User: The target is a DUF3168 domain-containing protein.

Target sequence: MARKGLTQIELEMYAALEELMGNTIKGTFYPSEVRPLEATTEDAVLTVSNATADQIQEGRARLNIYVPDINNGGESLVPDKGRLAELEAITDTVVEKLNEADTAYTFDLFQATATIAVPGKSEHFVNIGIHFKLATFSN

Starting binder: SKGMEALMEAFGLTEDQQELLRKAPNLTEEQFVEAFMGLEGKIEQTEEIARLFFKIAVRHYRQ

Here is the predicted structure of the unmutated complex.
Amino acid sequence: MARKGLTQIELEMYAALEELMGNTIKGTFYPSEVRPLEATTEDAVLTVSNATADQIQEGRARLNIYVPDINNGGESLVPDKGRLAELEAITDTVVEKLNEADTAYTFDLFQATATIAVPGKSEHFVNIGIHFKLATFSN
Amino acid sequence: SKGMEALMEAFGLTEDQQELLRKAPNLTEEQFVEAFMGLEGKIEQTEEIARLFFKIAVRHYRQ
Repeated sequence: MARKGLTQIELEMYAALEELMGNTIKGTFYPSEVRPLEATTEDAVLTVSNATADQIQEGRARLNIYVPDINNGGESLVPDKGRLAELEAITDTVVEKLNEADTAYTFDLFQATATIAVPGKSEHFVNIGIHFKLATFSN
Repeated sequence: SKGMEALMEAFGLTEDQQELLRKAPNLTEEQFVEAFMGLEGKIEQTEEIARLFFKIAVRHYRQ
């Protein structure tokens, strides 16, 4: 089994999650770092990092799902906690879809799913931290 | 304009590569892969990558 580049890993993970994201989020599912800076919709962004090439290729990916803050009767916007909780709850389904798509990989979580404020914007994102392994061989 | 355009931008696909993706539903996978591998691109091209793009493009552009 040949070693895979980050581009291929990202494409494979994007393809594996495309249907789930399309059925879940209200906005757009982006690959790495192309969500527009001024986007205000509920979008997902997949990034892959730290892929190493040895006997076992391992790396990390993040699925960040951005949720706009809401007006809940106060003077300032607040986190949409109900929506954030719904999206946090999809964590296991994300991992299941990834493992179903390609048996060459093993996917699991490297951290508890978290919600993080976006500095300077009225939005928060759910951060799903994904660890992947696949076996690689040099001739 | 949705996920597919975001994908093409993120991976730096050339105009010729983008046009090929839009034609994907009208091609067999092997016809697509042969055409894709024949185009110059900014990123390393393999048959595995071509097949991934075919899968995504067909799903996105099929109506």

Every structure and outcome here comes from a prediction of the interface, and none from an experiment.

Round one mutates the binder's Ala6 to Met, Leu52 to Tyr and Ile56 to Lys. What happens?

Advisor: The starting design has no reliable placement on the target, so these residues, in helices 1 and 4, have no known partners. The variant scores below it and is just as unsettled, leaving no contacts to explain why. The start remains the incumbent.

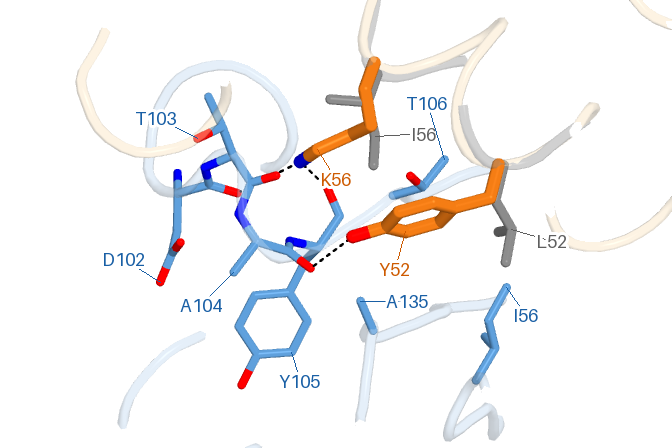
Binder Leu52 to Tyr and Ile56 to Lys near target Asp102 and Tyr105, with the old binder laid onto the new pose, old side chains gray, new ones orange and target residues blue. These views use one predicted model apiece and draw its polar contacts as dashes; the description keeps to bonds found in a majority of the models.

User: What about the binder's Phe11 to Tyr, in helix 1?

Advisor: Phe11 likewise has no dependable contacts. The mutant is a better predicted binder and becomes the incumbent. A defined pose appears, with Tyr11 resting against the target's Thr7, Leu11 and Pro31 and hydrogen bonding to its Glu10. The added hydroxyl probably anchors a ring that already suits this patch.

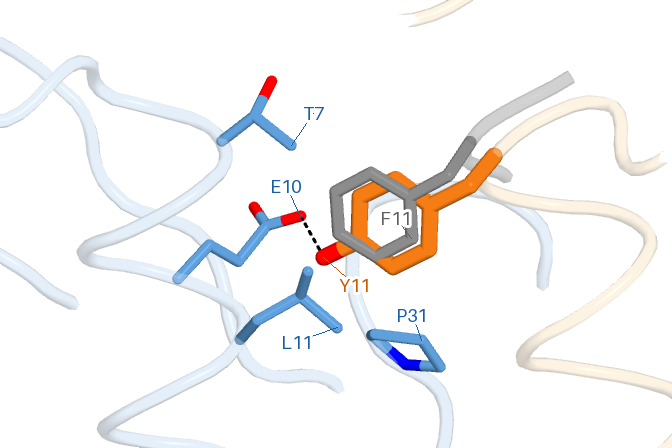
Binder Phe11 to Tyr, with target Thr7, Glu10, Leu11 and Pro31.

User: And taking that Tyr11 to Trp?

Advisor: That replaces both the ring packed on the target and the hydroxyl bonded to its Glu10. The variant scores far below the incumbent, and the pose becomes uncertain. Tryptophan is probably too broad here, with its hydrogen bond donor in a different place. Tyr11 stays.

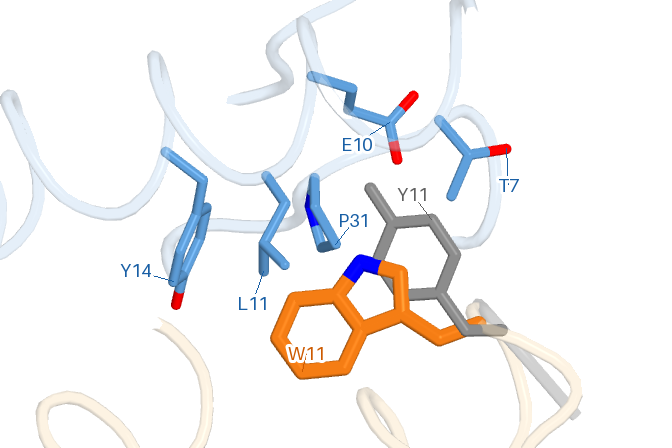
Binder Tyr11 to Trp, with target Thr7, Glu10, Leu11, Tyr14 and Pro31.

User: How does the binder's Leu52 to Arg fare?

Advisor: Leu52, in helix 4, lies against the target's Leu11 and Glu12. The mutation is predicted to be harmful and is dropped. No reliable pose remains. Although arginine could in principle pair with that glutamate, a compact nonpolar side chain seems to matter more beside the target's leucine.

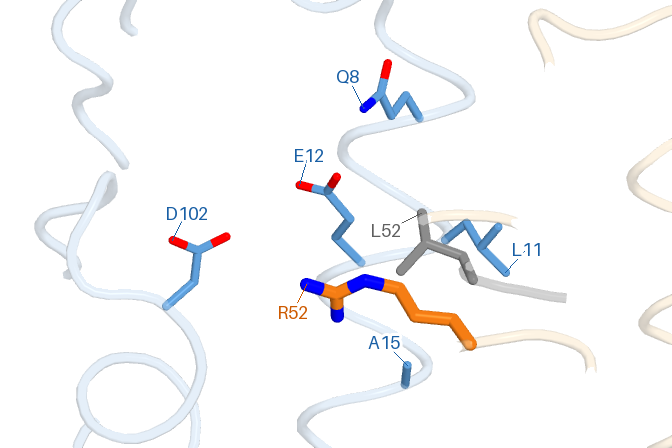
Binder Leu52 to Arg, with target Gln8, Leu11, Glu12 and Ala15.

User: Suppose the binder takes Leu7 to Phe, Ala10 to Ile and Glu48 to Leu together.

Advisor: In helix 1, Leu7 touches the target's Tyr14 and Pro31, and Ala10 its Pro31 and Val34. In helix 4, Glu48 packs against and hydrogen bonds to the target's Gln8. This is a much poorer predicted binder, with no settled placement, so the incumbent holds. Crowding around Pro31 or the missing hydrogen bond could be responsible, but the round cannot separate them.

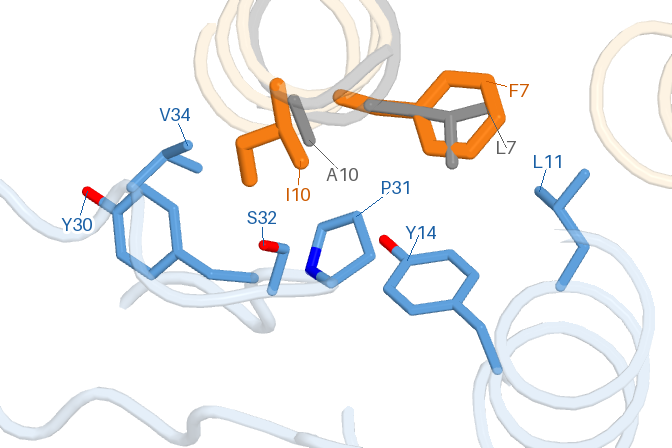
Binder Leu7 to Phe and Ala10 to Ile, laid onto the earlier pose, with target Tyr14, Pro31 and Val34.

User: What does the binder's Glu48 to Arg do alone?

Advisor: It reverses the charge of the side chain that meets the target's Gln8. The design scores below the incumbent, loses its defined pose and is set aside. Glutamate can accept a hydrogen bond from glutamine, and the longer, donating arginine may not reproduce that fit.

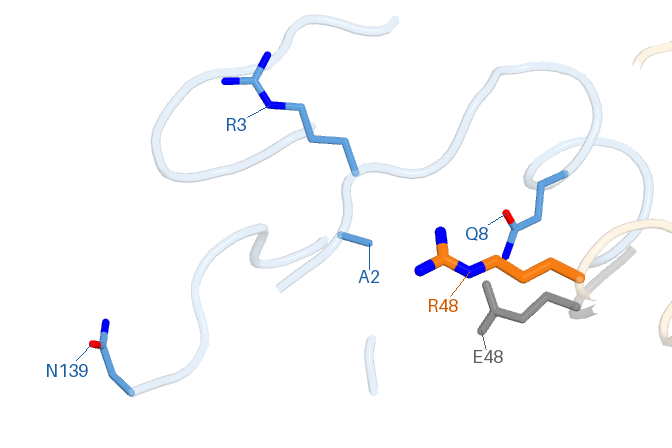
Binder Glu48 to Arg, with target Arg3 and Gln8.

User: How about Lys2 to Glu, Asn26 to Ala and Leu52 to Glu in the binder?

Advisor: Lys2, in helix 1, grazes the target's Thr28. Asn26, in helix 2, has no consistent partner, while Leu52 covers the target's Leu11 and Glu12. The set is predicted to be harmful and is not kept. The placement is again unreliable. An acid beside the target's Glu12 is a plausible cause, though the other mutations may contribute.

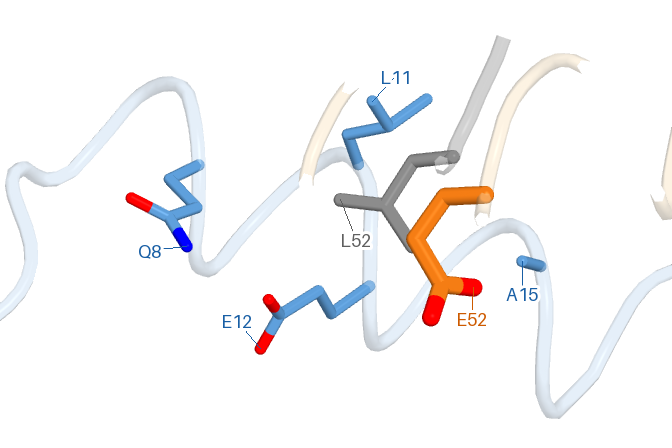
Binder Leu52 to Glu, with target Gln8, Leu11, Glu12 and Ala15.

User: And the binder's Ile49 to Phe?

Advisor: Ile49 sits in helix 4, against the target's Gln8. With phenylalanine the design is a poorer predicted binder, so isoleucine stays. No firm pose emerges, perhaps because a rigid ring does not fit between the binder's helix and the target's.

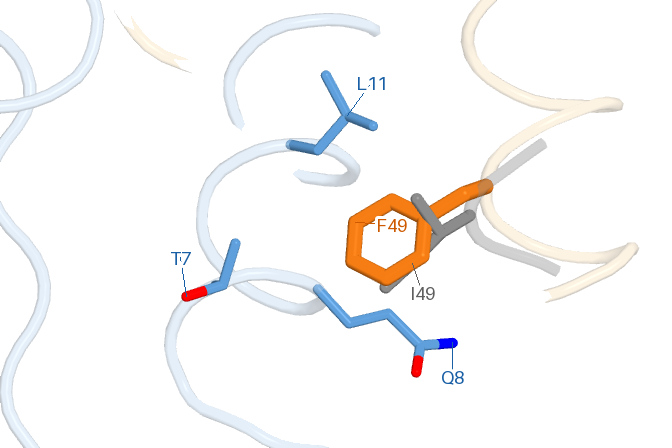
Binder Ile49 to Phe, with target Thr7, Gln8 and Leu11.

User: What comes of the binder's Gly3 to Asn?

Advisor: Gly3, early in helix 1, only brushes the target's Tyr14, Thr28 and Phe29. The mutant scores above the incumbent and replaces it. Asn3 lies against Phe29 and hydrogen bonds to its backbone. A short amide appears well suited to the exposed backbone of this target strand.

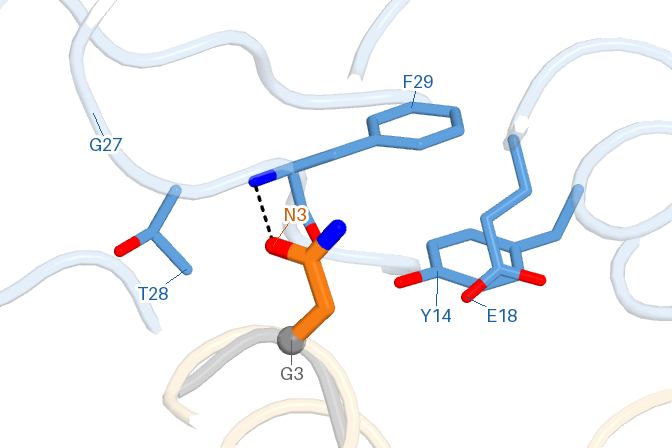
Binder Gly3 to Asn, with target Tyr14, Thr28 and Phe29.

User: What if the binder's Tyr11 goes to Val?

Advisor: Tyr11 still spans the target's Thr7, Leu11 and Pro31 and bonds to its Glu10. Valine is predicted to be very harmful and is discarded. The pose is no longer dependable, probably because so short a side chain can neither fill the patch nor offer a hydrogen bond.

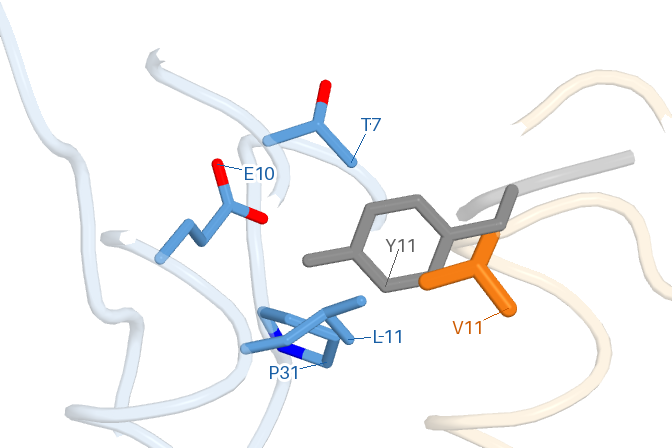
Binder Tyr11 to Val, with target Thr7, Glu10, Leu11 and Pro31.

User: Now take the binder's Lys2 to Arg, Asn3 to Gly and Lys55 to Phe.

Advisor: Lys2 rests on the target's Thr28, Asn3 holds its Phe29, and Lys55, in helix 4, makes no lasting contact. The combination scores below the incumbent, which stands. Arg2 only skims the target's Lys26, Gly27 and Thr28, and Phe55 finds no partner. Gly3 makes a backbone hydrogen bond to the target's Tyr14, and the binder's Tyr11 gains one to the backbone of Pro31. Losing the Phe29 bond probably costs something, since asparagine beat glycine when compared alone.

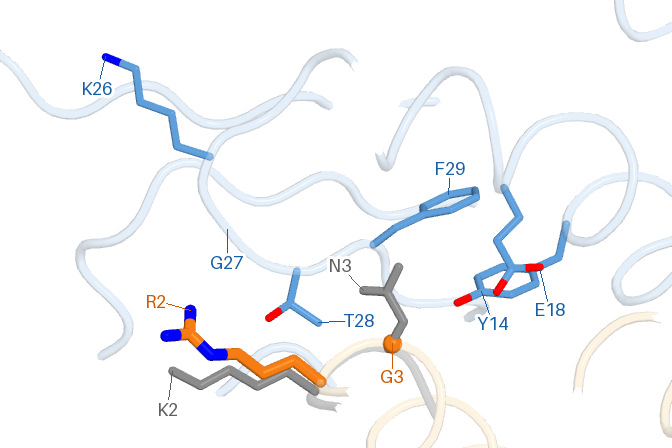
Binder Asn3 to Gly and Lys2 to Arg, with target Tyr14, Lys26, Thr28 and Phe29.

User: What about Tyr11 to Asp, Glu44 to Met and Leu52 to Tyr in the binder?

Advisor: Tyr11 and Leu52 both contact the target's Leu11, along with its Glu10 and Glu12 respectively. Glu44, in a loop, has no regular partner. The result is a far poorer predicted binder with no trustworthy pose, and it is dropped. Aspartate removes the ring and may repel Glu10, while Tyr52 may be too bulky, but neither is isolated here.

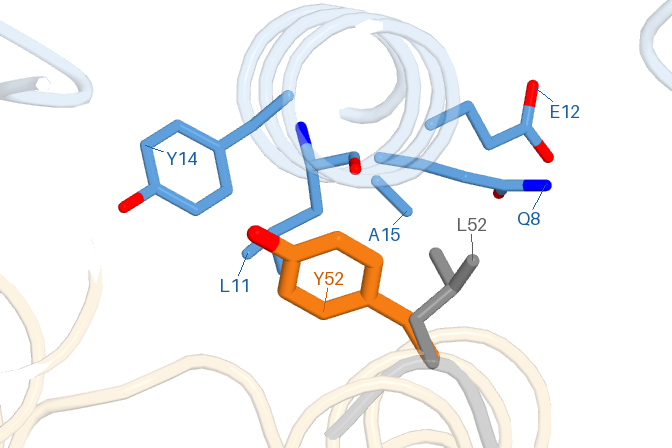
Binder Leu52 to Tyr, laid onto the earlier pose, with target Leu11, Glu12 and Ala15.

User: How does the binder's His60 to Asn turn out?

Advisor: His60, near the end of helix 4, has no stable contact with the target. The mutant scores far above the incumbent and takes over. Asn60 hydrogen bonds to the target's Glu18, and the binder's Ile56 now packs against the target's Tyr14. The amide likely secures this end of the helix, helping the neighbouring turn settle.

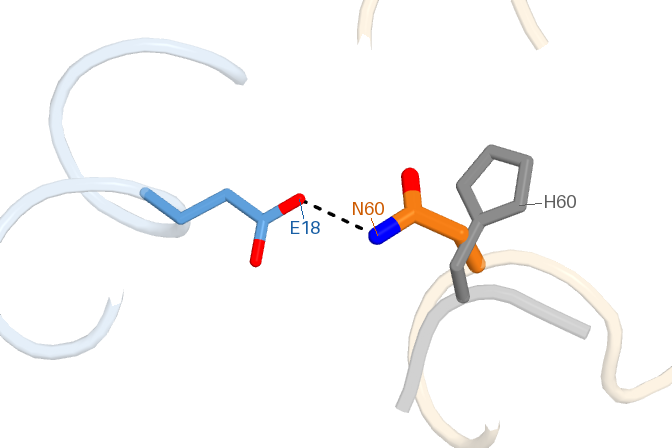
Binder His60 to Asn, with target Glu18.

User: And the binder's Phe53 to Ser?

Advisor: Phe53, in helix 4, leans on the target's Leu11. The mutation is predicted to be very harmful, so phenylalanine stays. Ser53 makes no consistent contact, and the binder's Ile56 leaves the target's Tyr14, although its Ile43 picks up the target's Thr7. The ring probably both covers Leu11 and supports the helix's position.

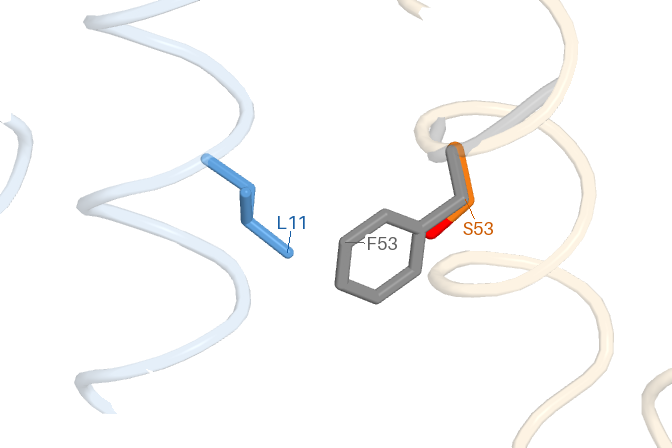
Binder Phe53 to Ser, with target Leu11.

User: What do Glu9 to Leu, Gly41 to Ser and Ile43 to Val do to the binder?

Advisor: Glu9 is in helix 1, the other two are in a loop, and none steadily touches the target. Together they are predicted to be helpful, and all three enter the incumbent. Leu9 packs against the target's Val34, Val43 grazes its Thr7, and Ser41 stays out of contact. The new nonpolar pairing with Val34 is a plausible reason, though no mutation can take the credit alone.

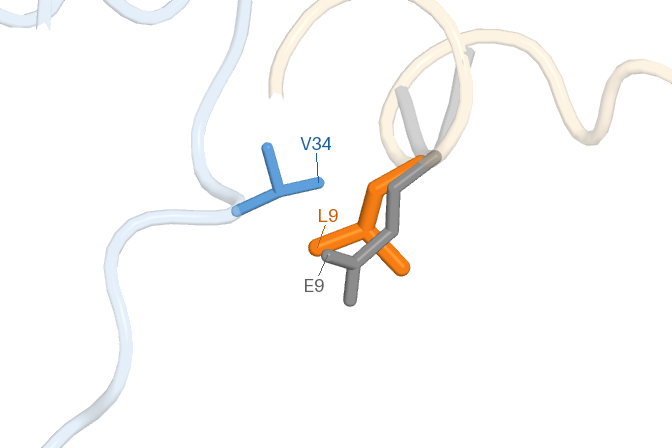
Binder Glu9 to Leu, with target Val34.

User: How about the binder's Tyr11 to Phe, Val43 to Leu and Ile56 to Val?

Advisor: Tyr11 has its usual packing and its bond to the target's Glu10. Val43 lightly touches the target's Thr7, and Ile56 covers its Tyr14 and Ala15. The variant scores far below the incumbent and is not kept. Phe11 still packs in place but cannot make the hydrogen bond, and Leu43 only grazes Thr7. Val56 keeps Ala15 but loses Tyr14, while the binder's Ile49 loses Thr7. The missing hydroxyl fits round two's result, but the thinner packing may also count.

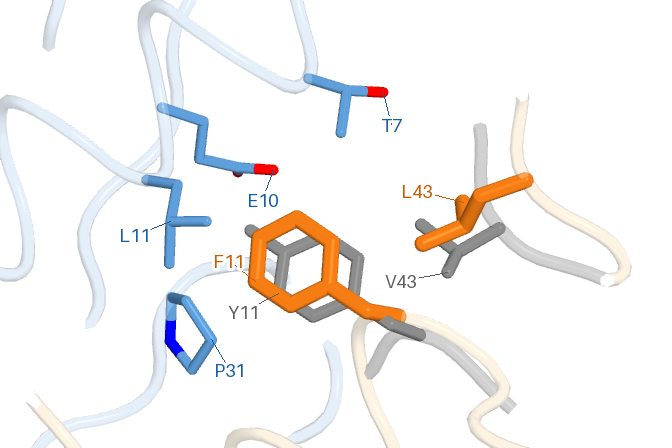
Binder Tyr11 to Phe and Val43 to Leu, with target Thr7, Glu10, Leu11 and Pro31.

User: Which design is best overall, and what does this target want?

Advisor: The best carries Gly3 to Asn, Glu9 to Leu, Phe11 to Tyr, Gly41 to Ser, Ile43 to Val and His60 to Asn. It is a far better predicted binder than the start, with a confidently modelled interface.

Final binder: SKNMEALMLAYGLTEDQQELLRKAPNLTEEQFVEAFMGLESKVEQTEEIARLFFKIAVRNYRQ

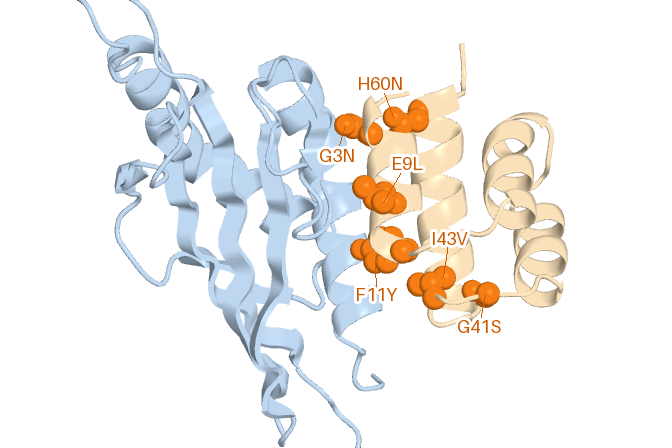
The whole final complex, with the target pale blue, the binder pale orange and side chains that differ from the start as orange spheres.

The predictions favor nonpolar packing from two binder helices, bordered by hydrogen bonds. In helix 1, they favor tyrosine at 11, with its ring on the target's Leu11 and Pro31 and its hydroxyl at Glu10, and a short amide at 3 for the backbone of the target's Phe29. The binder's Ala6, Leu7, Leu9 and Ala10 cover the target's Tyr14, Tyr30, Pro31 and Val34, though none was tested alone.

In helix 4, they favor nonpolar Ile49, Leu52 and Phe53 around the target's Leu11, with Ile56 reaching its Tyr14 and Ala15. At the edges, the binder's Glu48 meets the target's Gln8, and Asn60 hydrogen bonds to the target's Glu18, which also forms a salt bridge with the binder's untested Arg59.

In the binder, the predictions argue against replacing Tyr11, placing a charge at 52, an arginine at 48 or a bulky ring at 49, and shrinking Phe53 to a small polar residue.